Antibody variants against the formate dehydrogenase accessory protein FdhE

The starting design is an antibody Fv modelled against FdhE from Bacillaceae, with its heavy-chain CDR3 lying along a target strand and other loops on either side. All structures and binding effects here are computed, not measured.

Target: MYPGAGCPACGEPVRLATLEEDGKKVIHCTRCLAQWNAKRLECAHCGNDDHKTILFLTIDGDAVSQIQVCEVCHGYIKIMDTRQYIEKPSAALLDVHSIHLDYVAQDNGYLAAAEKNDLH

Starting design: VH: EVQLLESGGGLVQPGGSLRLSCAASGFTFSNSNMSWVRQAPGKGLEWVSSILPIEDNTYYADSVKGRFTISRDNSKNTLYLQMNSLRAEDTAVYYCAREYENKGGKLIFEFVWGQGTTVTVSS VL: QAVLTQPASLSASPGASASLTCTLRSGLSVGSYYIYWYQQKPGSPPQYLLRYYSDSIKQQGSGVPSRFSGSKDASANAGILLISGLQSEDEADYYCMIRGNGGEVFGGGTKLTVL

Predicted complex (target, then binder):
């Protein structure tokens, strides 16, 4: 199920996913905490699933984080591998503690969800 | 300096097999999206196959699907193309290309092309 | 119908500008694609020039002169490579390419002659 432009329950822009057991990608709403499954190689914003246009950024020394970017809509989502956590933080805390990844994505020319959707 | 050097081309009969190699240097090979692109004599460029750095996902043009296999060995910085069941229309110069590289949180989109290796499929 | 269509040839004078087009077939929108451009001189491999999505989202190859630039013509559904201040070394074949639909697709190429 693909929610389109935001959280299916509350409309909040999509910011973050986790890798759960069996490598499943789970998108988390950082406002209302709804969760839904997504394909590993699919853009959470526009539904693009052409794998050659879905790229990944990684940071030296950070084995648990990656940024998935979309060449079609130029959005991105932060992906955290929480399978290695002893105690998993909330999606809101993961989002706040990973602001440096937002800077990395935007420095590479990708758009924050708020900029794409003009929801302010 | 980024360098790509292809080898393994040659003359082969229809139905035969060849394995192409591409030795890479000057960049982080394991973080790079790599491709094979071919050019038949007097013709334009045709994409053949790609391999992604994430999970080594592979993709093929319809014209070669089922006959060609792209792979890589990150420990040797080498890209491969196994070509089976070769046909006359596979005759071309085969180029190795780096499509993009992920380097420490920066995407580098400069395509780098090798010099090419010639495959001739003829009786 | 070809996915990308380029004119087979184009001629222009030294110092002038050349506008090379790459037209997407009906059913594809140029606004949805990066348009990649490559130069190939006889006997040599292709060389990357640039890719263009929009004026704010584009990447020039290292060592590629600023007189090479990309744009799009939405009404013609085409990517455009503009070469200003033409020099004799710009005489070459030029290919466009898009990514999508599970692969990469090249145009047929344009032979640019500088007279």
């Amino acid at each position: 199920m693909y929610p389109g432009a935001g959280c299916p329950a509350c409309g909040e822009p999509v910011r973050l996913a986790t890798l759960e057991e069996d490598g499943k990608k789970v998108i988390h709403c950082t406002r209302c905490l709804a969760q839904w499954n997504a394909k590993r190689l699919e853009c959470a914003h526009c539904g693009n699933d052409d794998h050659k246009t879905i790229l990944f950024l990684t940071i030296d020394g950070d084995a648990v984080s990656q940024i998935q970017v979309c060449e079609v809509c130029h959005g991105y989502i932060k992906i955290m591998d929480t399978r290695q956590y002893i105690e998993k933080p909330s999606a809101a805390l993961l989002d706040v503690h990973s602001i440096h990844l937002d800077y990395v994505a935007q420095d590479n020319g990708y758009l924050a969800a708020a900029e794409k959707n003009d929801l302010h | 300096e980024v360098q790509l050097l292809e080898s393994g081309g040659g003359l082969v009969q229809p139905g035969g097999s060849l394995r192409l190699s591409c030795a890479a240097s000057g960049f982080t090979f394991s973080n790079s999206n790599m491709s094979w692109v071919r050019q038949a004599p007097g013709k334009g460029l045709e994409w053949v196959s790609s391999i992604l750095p994430i999970e080594d996902n592979t993709y093929y043009a319809d014209s070669v699907k089922g006959r060609f296999t792209i792979s890589r060995d990150n420990s040797k910085n080498t890209l491969y193309l196994q070509m089976n069941s070769l046909r006359a229309e596979d005759t071309a110069v085969y180029y190795c290309a780096r499509e993009y590289e992920n380097k420490g949180g920066k995407l580098i989109f400069e395509f780098v092309w090798g010099q090419g290796t010639t495959v001739t499929v003829s009786s | 119908q070809a996915v990308l269509t380029q004119p087979a040839s184009l001629s222009a004078s030294p110092g002038a500008s050349a506008s090379l087009t790459c037209t997407l077939r009906s059913g594809l929108s140029v606004g949805s694609y990066y348009i990649y451009w490559y130069q190939q001189k006889p006997g040599s491999p292709p060389q990357y020039l640039l890719r263009y999505y929009s004026d704010s989202i584009k990447q020039q190859g290292s060592g590629v002169p600023s007189r090479f630039s990309g744009s799009k013509d939405a009404s013609a559904n085409a990517g455009i490579l503009l070469i200003s201040g033409l020099q004799s070394e710009d005489e070459a074949d030029y290919y466009c390419m898009i990514r999508g639909n599970g692969g990469e697709v090249f145009g047929g190429g344009t032979k640019l002659t500088v007279l």

Numbering is sequential along each chain. Heavy-chain Y100, N102, L107 and F109 cover a hydrophobic patch formed by target L55, L57 and Y110. Target K52 forms salt bridges with heavy-chain E99 and light-chain E104, while other light-chain residues meet target E71 and H74. Each round mutates the template, meaning the best design so far.

Round 1. Heavy-chain I54 rests on target F56, heavy-chain N102 hydrogen-bonds to target F56 and T58, and light-chain Y34 meets target E71 and H74. How would heavy-chain I54->T/N102->W with light-chain Y34->N change the interaction? Prediction: It would weaken it greatly, so the template stays. No reliable pose emerges. Lost packing and a bulky ring in place of a hydrogen-bonding amide are both plausible causes.

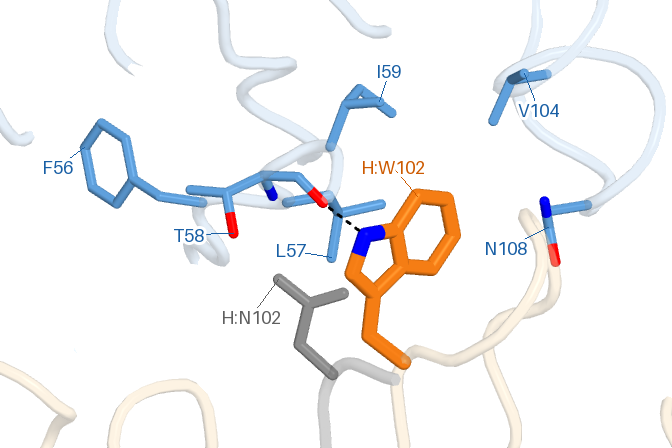
Heavy-chain N102->W near target F56, L57 and T58, with the old side chain gray, the new one orange and target residues blue. In every panel, a dashed line is a polar contact in that particular model; the text follows the consensus of the predictions, so the two can differ.

Round 2. Heavy-chain I54 touches target F56, heavy-chain Y59 hydrogen-bonds to target H51, and heavy-chain K106 grazes target L57 and N108. Should I expect heavy-chain I54->L/Y59->F/K106->R to boost binding? Prediction: No, expect a decline, and the template stands. The complex cannot be placed with confidence. Losing the tyrosine hydroxyl may matter, but these conservative mutations cannot be separated.

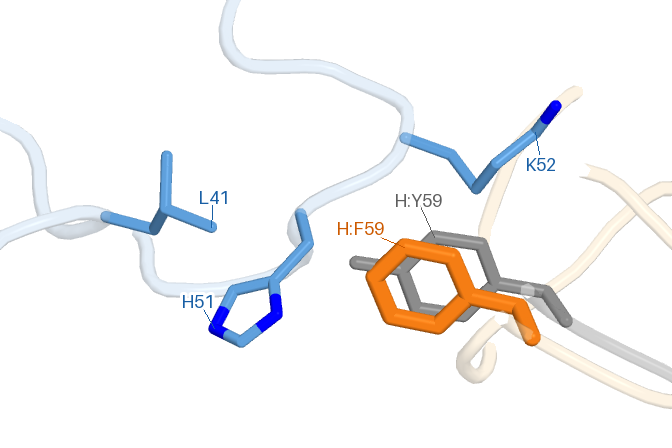
Heavy-chain Y59->F beside target L41, H51 and K52.

Round 3. Light-chain Y53 contacts target V72 and H74, while light-chain R99 and E104 sit by target K52, one with like charge and one in a salt bridge. Is light-chain Y53->Q/R99->G/E104->P an upgrade? Prediction: No, a large downgrade, and it is dropped. The pose is uncertain. Proline cannot keep the salt bridge, and adding glycine and proline may also distort the loop.

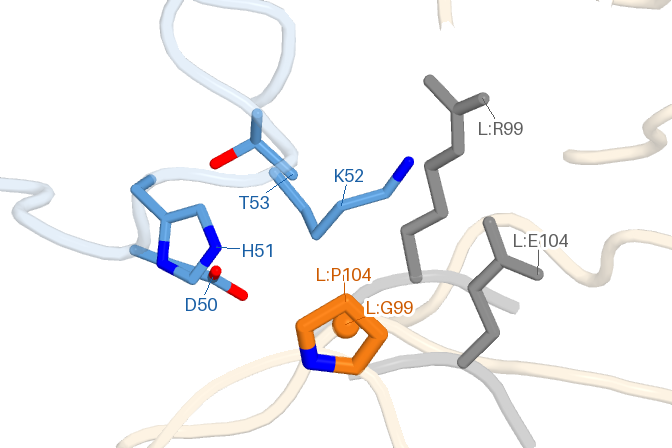
Light-chain R99->G/E104->P near target D50, H51, K52 and T53.

Round 4. Heavy-chain E55 pairs with target R40, light-chain Y53 contacts target V72 and H74, and the backbone of light-chain N101 bonds to target D50. How would heavy-chain E55->D with light-chain Y53->H/N101->K change the interaction? Prediction: It would weaken it, leaving the template unchanged. The shorter aspartate and histidine may fall short of their partners, though there is no dependable structure to check.

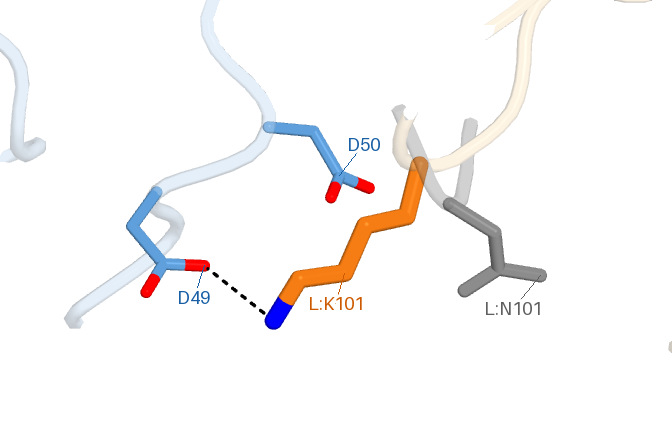
Light-chain N101->K beside target D49 and D50.

Round 5. Heavy-chain G105 hydrogen-bonds through its backbone to target T58 and N108. Should I expect heavy-chain G105->N to boost binding? Prediction: Yes, a large boost is likely, and this becomes the template. The asparagine bonds to the backbone of target D60, lies against D60 and V104, and keeps the N108 bond. Reaching surface that glycine cannot apparently outweighs a lost salt bridge between heavy-chain E55 and target R40.

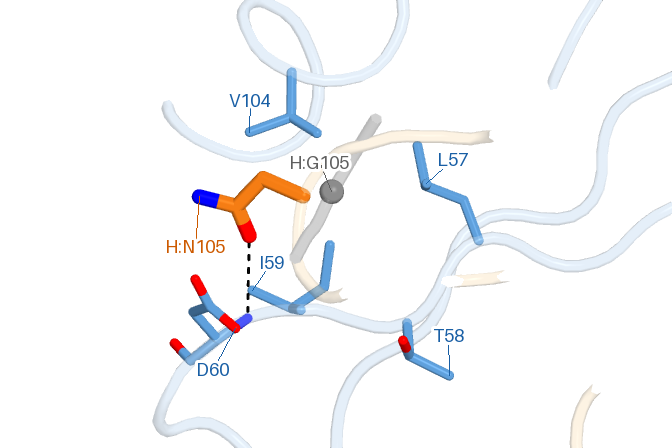
Heavy-chain G105->N near target T58, D60 and V104.

Round 6. Heavy-chain N33 brushes target K52 and L55, heavy-chain F109 rests on target L55, and light-chain I57 on target H74. Is heavy-chain N33->D/F109->R with light-chain I57->Y an upgrade? Prediction: No, more of a sidegrade, and the template stays. The aspartate pairs with target K52, the arginine engages target E71 and Y110, and the tyrosine covers target H74. Heavy-chain E55 also regains its salt bridge. These polar gains may merely offset the lost hydrophobic packing.

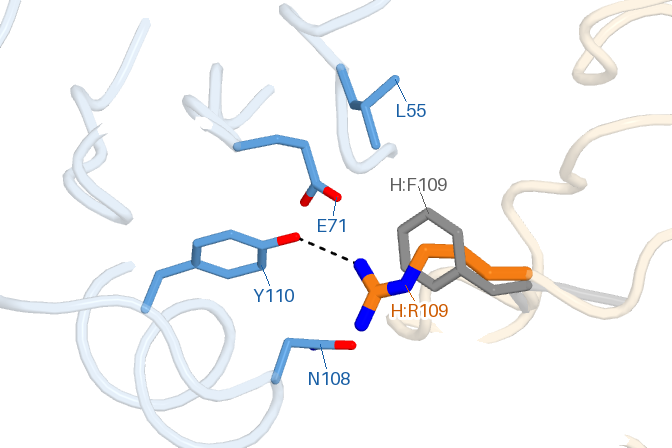
Heavy-chain F109->R among target L55, E71 and Y110.

Round 7. Light-chain I57 touches target H74, while light-chain R99 and E104 both press against target K52, the glutamate forming a salt bridge. How would light-chain I57->R/R99->F/E104->D change the interaction? Prediction: It would strengthen it, and all three mutations enter the template. The new arginine keeps target H74 and bonds to the backbone of target G109. Phenylalanine lies against target K52, and aspartate preserves the salt bridge. Removing a positive charge beside that lysine probably helps, although its share is not isolated.

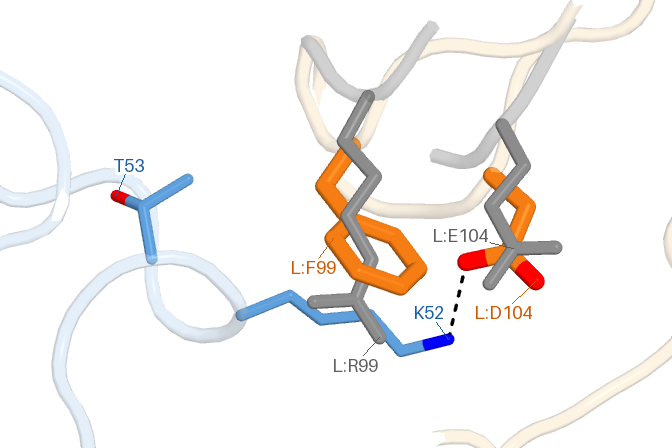
Light-chain R99->F/E104->D beside target K52 and T53.

Round 8. Heavy-chain F109 now touches both L55 and E71 of the target. Should I expect heavy-chain F109->R alone to boost binding? Prediction: No, expect a steep decline, so phenylalanine stays. No trustworthy pose results. A charged side chain probably replaces the ring poorly beside target L55. In round 6, the accompanying mutations or the different template may have masked that cost.

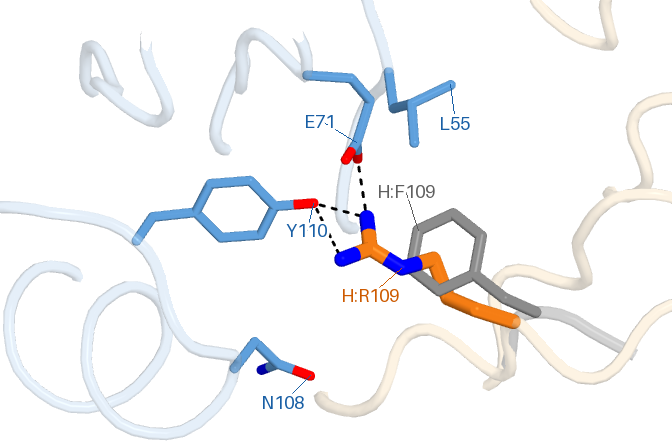
Heavy-chain F109->R with target L55, E71, N108 and Y110.

Round 9. Heavy-chain L107 sits on target L57 and Y110, while light-chain G100 and G103 skim target D50 and H51. Is heavy-chain L107->F with light-chain G100->H/G103->A an upgrade? Prediction: Yes, an upgrade, and it becomes the template. The phenylalanine reaches target L55, F56, L57, V69, N108 and Y110, while the new light-chain residues make only glancing contact. Fuller coverage of the hydrophobic patch is a likely explanation, though the light-chain mutations could contribute by shaping their loop.

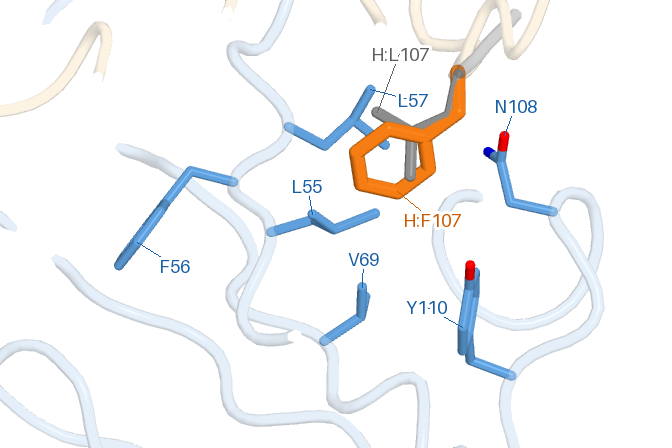
Heavy-chain L107->F among target L55, L57, V69 and Y110.

Round 10. Heavy-chain F107 and F109 cover the patch around target L55, and light-chain R57 contacts target H74 and G109. How would heavy-chain F107->L/F109->R with light-chain R57->Y change the interaction? Prediction: It would weaken it, so the template holds. Leucine no longer reaches target F56 or V69, and tyrosine lacks the bond to target G109. The new arginine touches target L55 and pairs with E71, which seems too little to compensate.

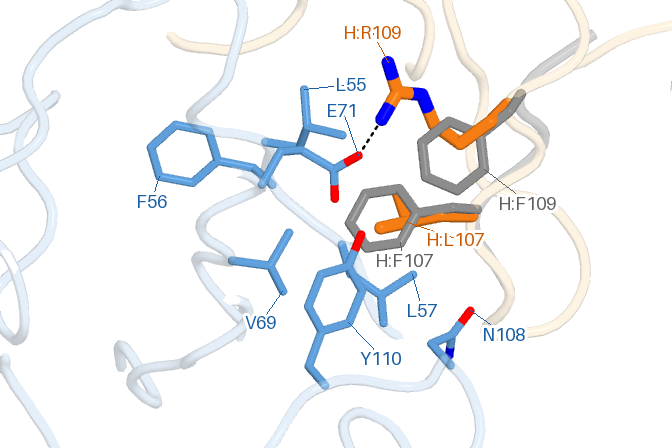
Heavy-chain F107->L/F109->R near target L55, V69, E71 and Y110.

Round 11. Heavy-chain Y59 leans on target H51, heavy-chain G104 grazes target D60, and light-chain R51, a framework residue, pairs with target E71. Should I expect heavy-chain Y59->T/G104->V with light-chain R51->F to boost binding? Prediction: No, expect a large decline, and none is kept. Neither threonine nor phenylalanine holds a steady contact. Valine touches target D60, but heavy-chain N105 stops packing there. Losing an aromatic contact and a salt bridge together probably explains much of the drop.

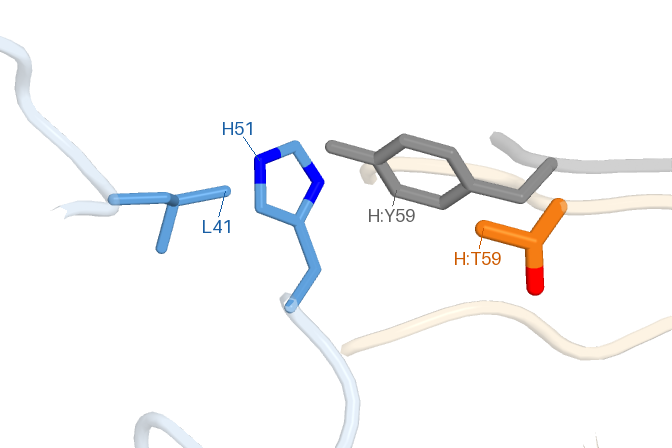
Heavy-chain Y59->T beside target L41 and H51.

Round 12. Light-chain Y34 meets target E71 and H74, light-chain R57 meets target H74 and G109, and light-chain D104 pairs with target K52. Is light-chain Y34->R/R57->Y/D104->Q an upgrade? Prediction: No, a downgrade, and the template remains. The new arginine forms a salt bridge with target E71, but the bond to target G109 disappears and glutamine hardly reaches target K52. The new charge pair apparently cannot repay those losses.

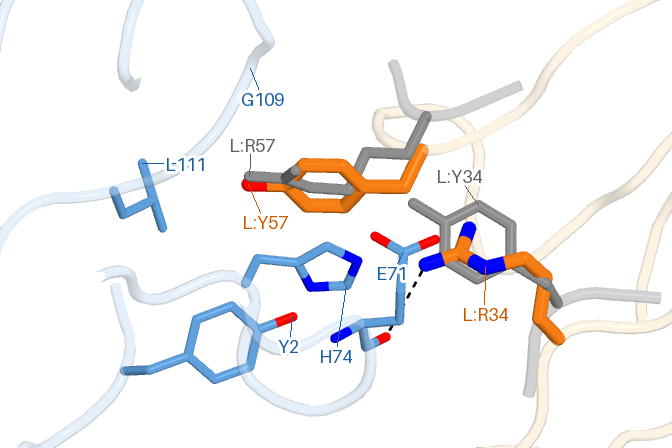
Light-chain Y34->R/R57->Y near target E71, H74 and G109.

Round 13. Heavy-chain N31 bonds to target T58, heavy-chain F107 spans the hydrophobic patch, and light-chain F99 rests on target K52 and T53. How would heavy-chain N31->D/F107->T with light-chain F99->L change the interaction? Prediction: It would weaken it sharply, so the variant is set aside. Aspartate keeps its bond, but threonine packs only against target L57 and leucine only against target K52. The pose shifts, and heavy-chain N105 loses target D60. A small polar residue on the patch may leave the loop poorly anchored.

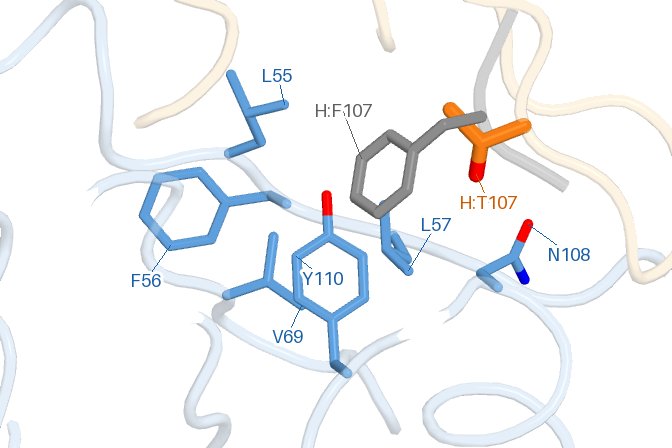
Heavy-chain F107->T among target L55, L57, V69 and Y110.

Round 14. Heavy-chain N105 bonds to the backbone of target D60, light-chain Y53 covers target H74, and light-chain F99 covers target K52 and T53. Should I expect heavy-chain N105->M with light-chain Y53->Q/F99->E to boost binding? Prediction: No, expect a decline, and the template is retained. Methionine touches target I59 and V104 without bonding to D60, glutamine only brushes target H74, and glutamate meets target K52 without a salt bridge. The lost hydrogen bond and aromatic packing may both contribute.

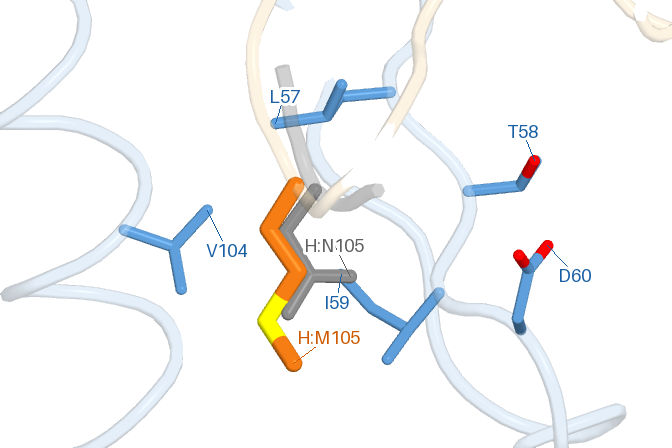
Heavy-chain N105->M near target I59, D60 and V104.

The best design comes from round 9 and is predicted to bind far better than the start. It carries heavy-chain G105->N/L107->F and light-chain I57->R/R99->F/G100->H/G103->A/E104->D.

Final design: VH: EVQLLESGGGLVQPGGSLRLSCAASGFTFSNSNMSWVRQAPGKGLEWVSSILPIEDNTYYADSVKGRFTISRDNSKNTLYLQMNSLRAEDTAVYYCAREYENKGNKFIFEFVWGQGTTVTVSS VL: QAVLTQPASLSASPGASASLTCTLRSGLSVGSYYIYWYQQKPGSPPQYLLRYYSDSRKQQGSGVPSRFSGSKDASANAGILLISGLQSEDEADYYCMIFHNGADVFGGGTKLTVL

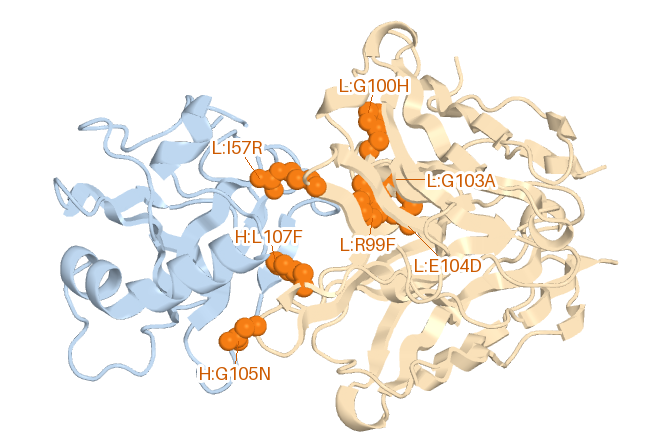
The final complex, with the target pale blue, the antibody pale orange and side chains that differ from the start as orange spheres.

Against FdhE, the predictions favor a heavy-chain CDR3 that bonds along the target backbone while covering the patch of target L55, L57, V69 and Y110. That means asparagines at heavy-chain 102 and 105 and phenylalanines at heavy-chain 107 and 109. The evidence is clearest for heavy-chain N105 and F109, each tested by a single mutation.

Around target K52, they favor acids at heavy-chain 99 and light-chain 104, with an uncharged ring at light-chain 99. Near target E71, H74 and G109, they favor arginines at light-chain 51 and 57 and tyrosines at light-chain 34 and 53, while heavy-chain Y59 suits target H51. They argue against shrinking or charging the residues on the hydrophobic patch, removing the salt bridges to target K52 and E71, and giving up established packing or hydrogen bonds for an extra charge pair.